The binder, an antibody Fv, covers a mostly helical surface on a DUF222 domain-containing protein from Solirubrobacterales. At its center is a polar helix that presents two neighboring arginines and an aspartate. The light chain sits over the start of this helix and the loop leading into it, while the heavy chain lies along the later turns. All structures and outcomes here are computed, not measured, with effects on binding inferred from how the interfaces of predicted complexes are rated.

Target sequence: MTSERAEAYRRVTHTLDELGPSKLLGDEQERIRRAADSLLFSQDAADRAARCAIEDIERLCRALVDSGRWHQATARRLADDVSHCGPVLMPELKAA

Starting Fv: VH: QVQLVQSGAEVKKPGASVKVSCKASGYTFTKLDTHWVRQAPGQGLEWMGRISPSSGITKYAPRLQDRVTMTRDTSTSTVYMELSSLRSEDTAVYYCARDSDSSDYGLAYWGQGTTVTVSS VL: DVVMTQSPLSLPVTLGQPASISCKSSQSLLDIDGITYLNWFQQRPGQSPRRLIYEASNRASGVPDRFSGSGSGTDFTLKISRVEAEDVGVYYCMQSLEDPYTFGQGTRLEIK

Folding the sequences together gives this model.
Amino acid sequence: MTSERAEAYRRVTHTLDELGPSKLLGDEQERIRRAADSLLFSQDAADRAARCAIEDIERLCRALVDSGRWHQATARRLADDVSHCGPVLMPELKAA
Amino acid sequence: QVQLVQSGAEVKKPGASVKVSCKASGYTFTKLDTHWVRQAPGQGLEWMGRISPSSGITKYAPRLQDRVTMTRDTSTSTVYMELSSLRSEDTAVYYCARDSDSSDYGLAYWGQGTTVTVSS
Amino acid sequence: DVVMTQSPLSLPVTLGQPASISCKSSQSLLDIDGITYLNWFQQRPGQSPRRLIYEASNRASGVPDRFSGSGSGTDFTLKISRVEAEDVGVYYCMQSLEDPYTFGQGTRLEIK
Repeated sequence: MTSERAEAYRRVTHTLDELGPSKLLGDEQERIRRAADSLLFSQDAADRAARCAIEDIERLCRALVDSGRWHQATARRLADDVSHCGPVLMPELKAA
Repeated sequence: QVQLVQSGAEVKKPGASVKVSCKASGYTFTKLDTHWVRQAPGQGLEWMGRISPSSGITKYAPRLQDRVTMTRDTSTSTVYMELSSLRSEDTAVYYCARDSDSSDYGLAYWGQGTTVTVSS
Repeated sequence: DVVMTQSPLSLPVTLGQPASISCKSSQSLLDIDGITYLNWFQQRPGQSPRRLIYEASNRASGVPDRFSGSGSGTDFTLKISRVEAEDVGVYYCMQSLEDPYTFGQGTRLEIK
């Protein structure tokens, strides 16, 4: 695990601490933590758990923006931080 | 030292396509989005879209989304922008730009620009 | 789309005098993370844009301290305390709060 992945994980937990109590539902906070954990312990960006984690976060972020609860910049930061918890070589399989 | 080096100038006829490259160095390519911004002669700046080099996910400006395609090649740290069905109003300098390492998302670094001329 | 409106569009200034450029956004650029997504760029003749200011008031690396940004919400200002000959060019504000990123029309600064 690189220092970049550890720093990304700290940013995710910081976001949960700062915004979670007032800006996220309990199940949304759990989804974010679960995705970050799955990515952090992944050794291969192509594995199913990593891909599912990325997909779930993308779905959550889209919902937060579309409902007007979050602006795109905050949602994009969260998605970027979660994805960077995983291996650096993110597969195109997630996008396809 | 962060650098974004773009491919050379292009002259195209209306209806053709153009593909501009942007090669990144001096940072971890897959970490930060690359954006494309164009500037017609004597005009202001127009954001065209962005691509995540890690995921390949793109977001395009709505007025260009049916004609623009952005791709990347992580093995060469290169992003490509392709604009199809060219018109004379697409004559512009095309810039690639990168977000900052910090969370400010504000186009911190710019390529040198690629002039695309569309003339009959 | 967020509309960015600059004024003035043309700004002739005497060397050594201050200059001020206004930028207004159609919606607040302050996000729930506490960050204001407002940027200022300088484009010298024949060159690529160069970022001067990010997050409304932070100077980018290598930018002289005569450049400063201020403002919040929807109203922003770029100031040059003493204009120098190399400051000639076009200045743009840009919001990076949401896609599409949008720019002001540009302010052409010239020495009169």

Numbering runs sequentially along each chain and follows no antibody scheme. In the starting model, target Arg76 forms salt bridges with heavy-chain Asp33 and Asp99, while target Arg77 pairs with light-chain Asp33. Heavy-chain Tyr105 lies against both arginines. Each variant is compared with its parent sequence, the best design up to that point.

## Variant 1: light-chain Tyr101Glu

Light-chain Tyr101Glu, in CDR-L3, is computed to be strongly unfavorable. The tyrosine hydrogen-bonds to target Arg76, and a glutamate might seem a natural partner for that charge, but the variant cannot be placed reliably on the target. Glutamate may be too short, or poorly tolerated where two aspartates already engage the arginine. The parent sequence stays.

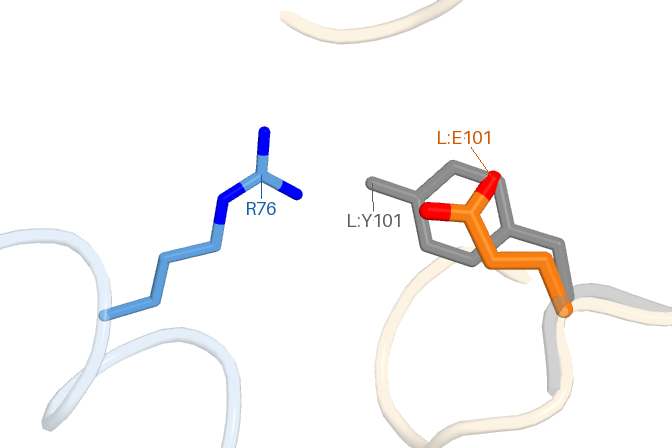
Light-chain Tyr101Glu laid onto the parent's pose near target Arg76, with the old side chain in gray, the new one in orange and the target residue in blue. The close-ups each come from a single predicted structure, whose polar contacts are dashed; only those that persist from model to model count as bonds in the text.

## Variant 2: light-chain Leu97Phe and Asp99Glu

Together, light-chain Leu97Phe and Asp99Glu are computed to be highly unfavorable, and both are dropped. In the parent's CDR-L3, Leu97 rests on target His71 and makes a main-chain hydrogen bond with target Ala73, while Asp99 touches target Gln72. Larger side chains might disturb this close fit, but the variant has no dependable pose and neither change is tested alone.

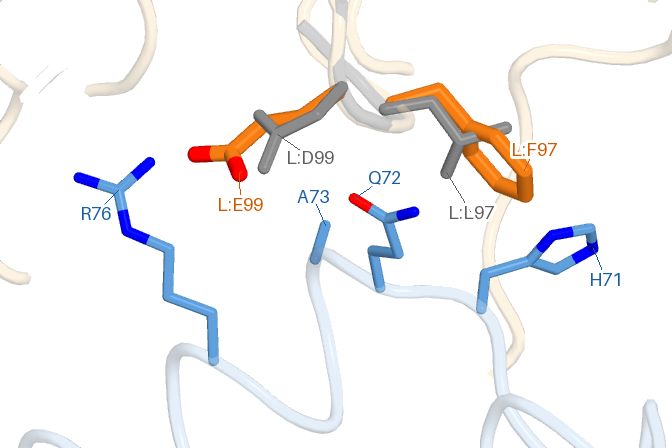
Light-chain Leu97Phe and Asp99Glu overlaid on the parent's pose, with target His71, Gln72, Ala73 and Arg76.

## Variant 3: light-chain Glu98Arg

The charge reversal Glu98Arg in light-chain CDR-L3 is computed to be very unfavorable. The glutamate only grazes target Gln72, so its contacts do not explain why the variant lacks a confident binding mode. One possibility is that added positive charge suits this arginine-bearing end of the helix poorly. Glutamate is retained.

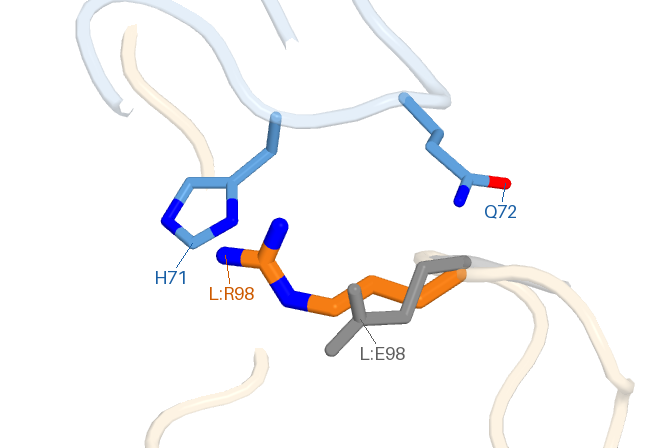
Light-chain Glu98Arg placed on the parent's pose beside target His71 and Gln72.

## Variant 4: heavy-chain Ser54Arg

Heavy-chain Ser54Arg, in CDR-H2, is computed to be favorable. The serine scarcely reaches target Met90, whereas the arginine forms a salt bridge with target Glu4 and lies against target His84 and Val88. It also hydrogen-bonds to the backbone of target Gly86, and its own main chain pairs with that of target Leu89.

The pose shifts, bringing heavy-chain Thr30 onto target Val88, heavy-chain Ile57 onto target Ile54, and heavy-chain framework Arg72 into a hydrogen bond with the target Leu89 backbone. The gain probably comes from engaging the loop beyond the helix as well as from pairing charges. This variant becomes the parent sequence.

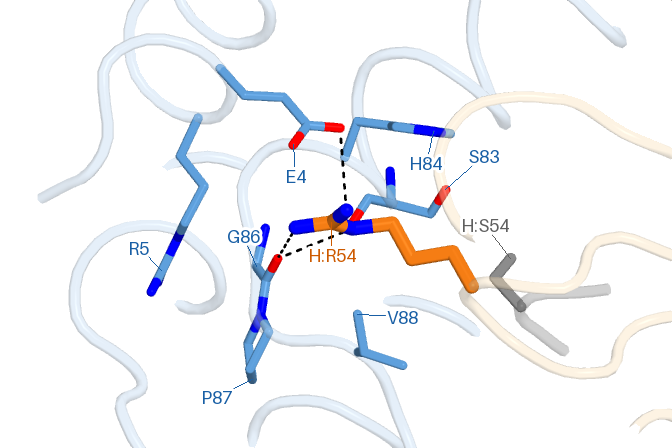
Heavy-chain Ser54Arg among target Glu4, His84, Gly86, Val88 and their neighbors.

## Variant 5: heavy-chain Tyr105Arg

In CDR-H3, heavy-chain Tyr105Arg is computed to be strongly unfavorable and is discarded. The tyrosine packs against target Arg76 and Arg77, with hydrogen bonds to the Arg77 backbone and to target Asp80. No trustworthy pose emerges for the variant, plausibly because a positive charge replaces a ring lying against two other positive charges.

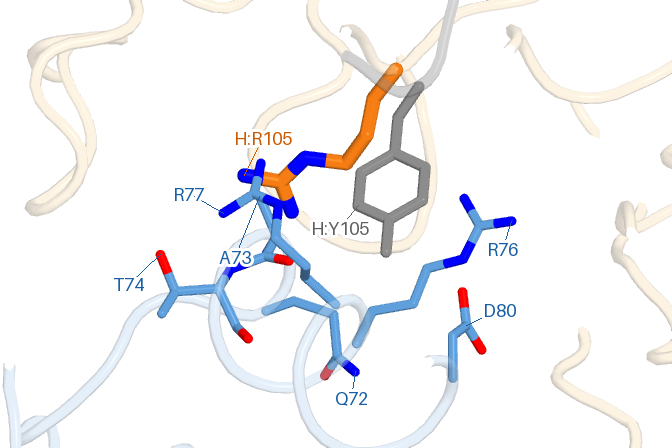
Heavy-chain Tyr105Arg superimposed on the parent's pose near target Arg76, Arg77 and Asp80.

## Variant 6: heavy-chain Ser103Gln and Tyr105Val

Combining heavy-chain Ser103Gln and Tyr105Val in CDR-H3 is computed to be unfavorable. Position 103 trades its backbone hydrogen bond to target Arg77 for contact with target Arg11. The valine only brushes target Ala73 and Arg76, giving up the tyrosine's packing and hydrogen bonds. The pose also moves, and heavy-chain Arg54 comes off target His84. Loss of the ring is a likely cause, though the two changes cannot be separated. Neither is kept.

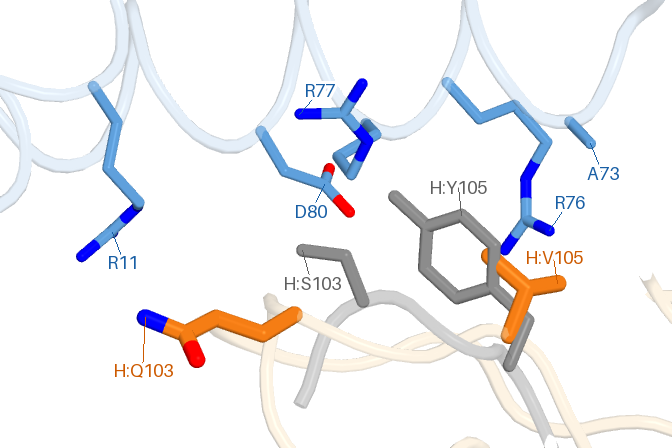
Heavy-chain Ser103Gln and Tyr105Val with target Arg11, Ala73, Arg76, Arg77 and Asp80.

## Variant 7: heavy-chain Ser55Thr and light-chain Ser96Thr

Heavy-chain Ser55Thr with light-chain Ser96Thr is computed to be favorable. In CDR-H2, Ser55 barely meets target Ile54 and Leu89, while the threonine, with its extra methyl group, settles against Leu89. In CDR-L3, position 96 remains at the fringe of target Ala73. Heavy-chain Ile57 loses contact with target Ile54, and light-chain Asp31 loses its bond to the target Thr74 backbone. The new hydrophobic contact is the more visible explanation, but the result belongs to the pair, and both enter the parent sequence.

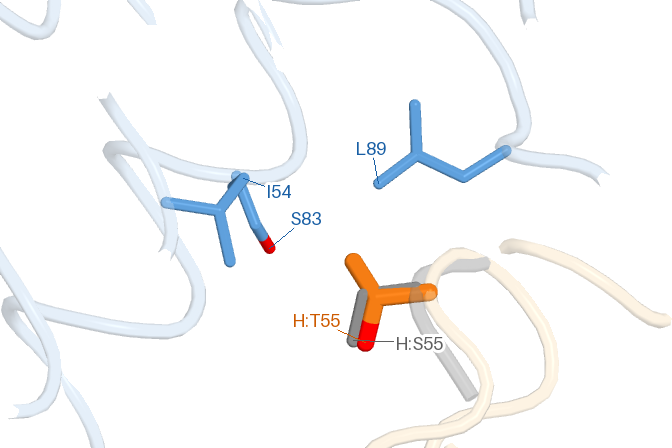
Heavy-chain Ser55Thr beside target Ile54, Ser83 and Leu89.

## Variant 8: heavy-chain Ser103Arg

The single change heavy-chain Ser103Arg is computed to be favorable. It preserves the backbone hydrogen bond to target Arg77, and the longer side chain adds a salt bridge with target Asp81 and packing against target Arg11. Light-chain Asp31 also regains its bond to the target Thr74 backbone. These gains appear to outweigh the nearby like charges of target Arg11 and Arg77. The change is carried forward.

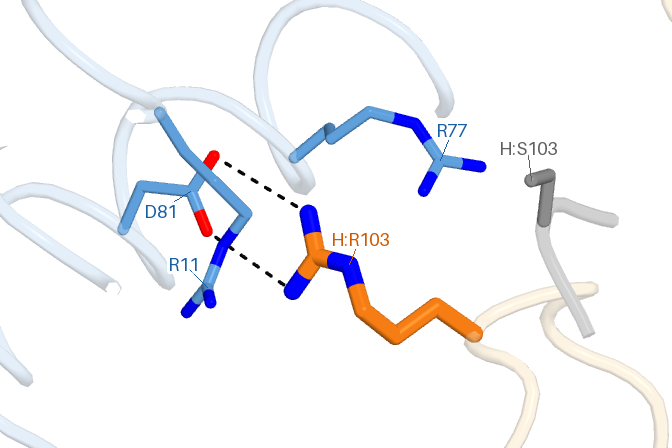
Heavy-chain Ser103Arg with target Arg11, Arg77 and Asp81.

## Variant 9: heavy-chain Tyr105Phe

Heavy-chain Tyr105Phe is computed to be roughly neutral. The hydrogen bonds to target Asp80 and the target Arg77 backbone disappear, but the ring still lies against both central arginines and also meets target Ala73. This suggests that the ring supplies most of what the position contributes. The parent sequence keeps tyrosine.

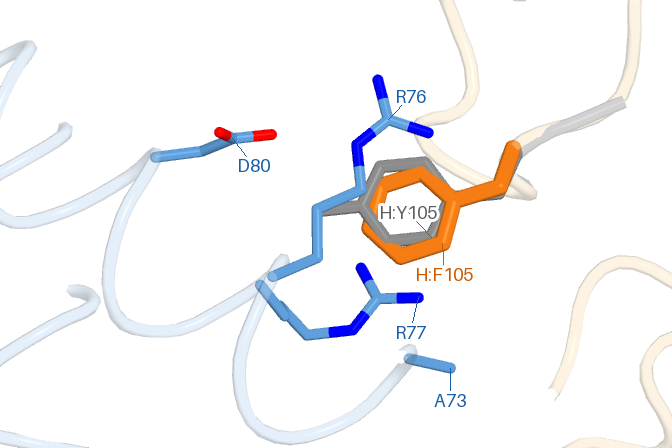
Heavy-chain Tyr105Phe next to target Ala73, Arg76, Arg77 and Asp80.

## Variant 10: heavy-chain His35Tyr and light-chain Tyr101Phe

The pairing of heavy-chain His35Tyr with light-chain Tyr101Phe is computed to be unfavorable and is set aside. In CDR-H1, His35 lightly touches target Arg76, and its replacement finds no stable target contact. Light-chain Phe101 packs against Arg76 but cannot make the tyrosine's hydrogen bond. That hydroxyl may matter, although the added bulk at heavy-chain position 35 could equally be responsible.

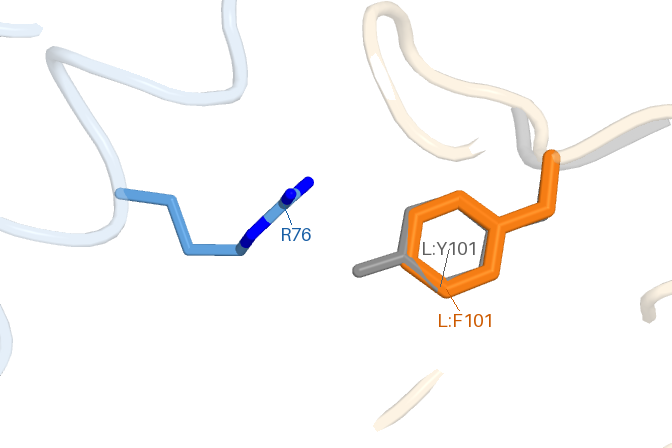
Light-chain Tyr101Phe beside target Arg76.

## Variant 11: heavy-chain Arg50Tyr and light-chain Glu98Tyr

With heavy-chain Arg50Tyr and light-chain Glu98Tyr, the result is computed to be strongly unfavorable. The CDR-H2 change looks harmless locally, replacing a like charge beside target Arg76 with a hydrogen bond. In this parent, light-chain Glu98 packs against and hydrogen-bonds to target His71, and also bonds to the target Gln72 backbone; tyrosine keeps only the His71 contacts.

A few contacts form elsewhere, but the losses include the salt bridge from heavy-chain Lys59 to target Glu58 and the packing of heavy-chain Arg103 on target Arg11. This mixed picture does not fully explain so large a penalty. The parent sequence is unchanged.

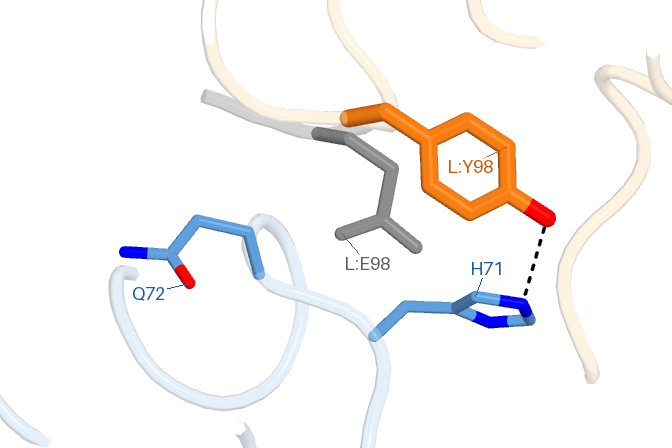
Light-chain Glu98Tyr with target His71 and Gln72.

## Variant 12: heavy-chain Tyr105Arg

Made again on the current parent sequence, heavy-chain Tyr105Arg is computed to be unfavorable. This time there is a pose to inspect. The arginine forms a salt bridge with target Asp80, but sits against the like charge of target Arg76 and loses the tyrosine's contacts with target Arg77. Heavy-chain Lys59 and Arg103 also let go of target Glu58 and Arg11, respectively. The new salt bridge apparently cannot make up for the ring, and tyrosine stays.

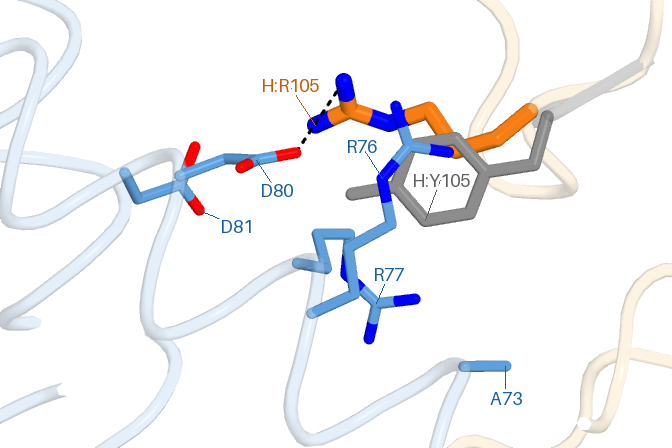
Heavy-chain Tyr105Arg among target Ala73, Arg76, Arg77, Asp80 and Asp81.

## Variant 13: heavy-chain Thr55Tyr

Heavy-chain Thr55Tyr is computed to make little difference. Where threonine rests on target Leu89, tyrosine reaches target Ala45, Ile54 and Ser83 and hydrogen-bonds to the target Pro87 backbone. Meanwhile, heavy-chain Arg54 and Arg72 both lose their bonds to the target Leu89 backbone. The gains and losses seem to cancel, and threonine remains.

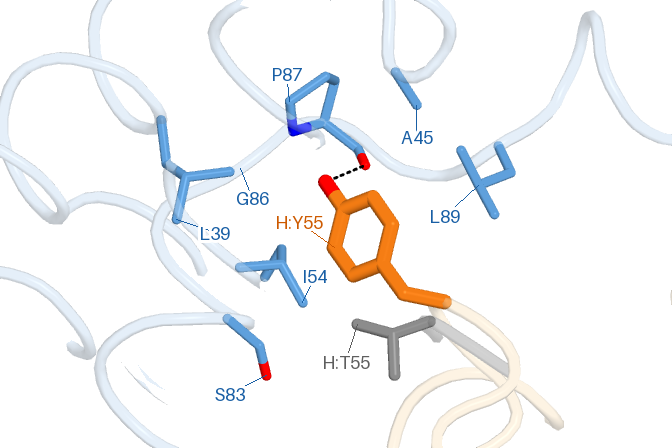
Heavy-chain Thr55Tyr with target residues including Ala45, Ile54, Ser83, Pro87 and Leu89.

## Variant 14: heavy-chain Arg103Tyr

Back in CDR-H3, heavy-chain Arg103Tyr is computed to be unfavorable. Tyrosine keeps the backbone hydrogen bond to target Arg77 and packs against that residue, but gives up the contacts with target Asp81 and Arg11. Relief from like charges is seemingly worth less than the salt bridge and packing, so arginine is retained.

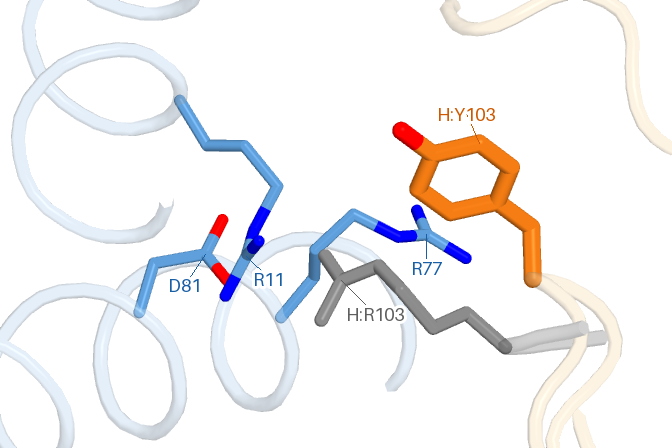
Heavy-chain Arg103Tyr near target Arg11, Arg77 and Asp81.

## Variant 15: light-chain Ile35Gln and Asp99Leu

Light-chain Ile35Gln and Asp99Leu together are computed to be highly unfavorable. Position 35, in CDR-L1, stays at the margin of target Arg77 and now skims target Thr74, while Leu99 loses the aspartate's contact with target Gln72. The pose shifts, and light-chain Tyr37 and heavy-chain Tyr105 both lose hydrogen bonds to target Arg77. The damage may therefore be indirect, and it cannot be assigned to either change. Both are rejected.

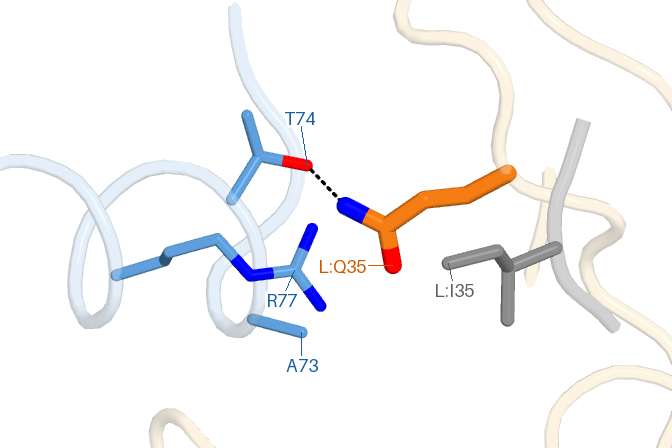
Light-chain Ile35Gln beside target Ala73, Thr74 and Arg77.

## The best design and what the target wants

The best design in the series is variant 8, which carries heavy-chain Ser54Arg, Ser55Thr and Ser103Arg with light-chain Ser96Thr. It is computed to be far more favorable than the start, and its interface is predicted with confidence.

Final Fv: VH: QVQLVQSGAEVKKPGASVKVSCKASGYTFTKLDTHWVRQAPGQGLEWMGRISPRTGITKYAPRLQDRVTMTRDTSTSTVYMELSSLRSEDTAVYYCARDSDSRDYGLAYWGQGTTVTVSS VL: DVVMTQSPLSLPVTLGQPASISCKSSQSLLDIDGITYLNWFQQRPGQSPRRLIYEASNRASGVPDRFSGSGSGTDFTLKISRVEAEDVGVYYCMQTLEDPYTFGQGTRLEIK

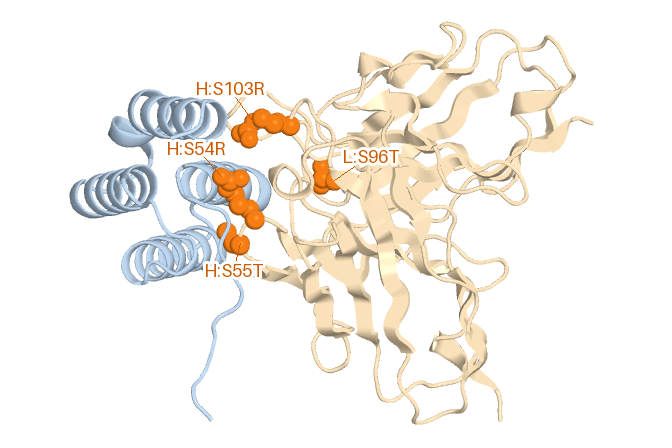
The whole final complex, with the target in pale blue, the binder in pale orange and the side chains that differ from the start as orange spheres.

The predictions favor a binder that surrounds target Arg76 and Arg77 with carboxylates and aromatic rings. Heavy-chain Asp33 and Asp99 and light-chain Asp33 supply the modelled salt bridges, though no variant tests them. Heavy-chain position 105 does best with a ring, either tyrosine or phenylalanine, and tyrosine is the safest choice at light-chain position 101.

Around that core, the models favor long basic side chains where they can reach a target acid: heavy-chain Arg54 for Glu4, and heavy-chain Arg103 for Asp81. They also favor packing and backbone hydrogen bonds along the target loop from Gly86 to Leu89, where threonine and tyrosine serve about equally at heavy-chain position 55.

The predictions argue against arginine at heavy-chain 105 or light-chain 98, and against glutamate at light-chain 101, so a nearby opposite charge is not by itself a reason to replace a ring. Light-chain Leu97, Glu98 and Asp99, which cover target His71 to Ala73, are best left as a leucine followed by two acids. Every variant that alters them is computed to be strongly unfavorable, although only Glu98Arg is tested alone.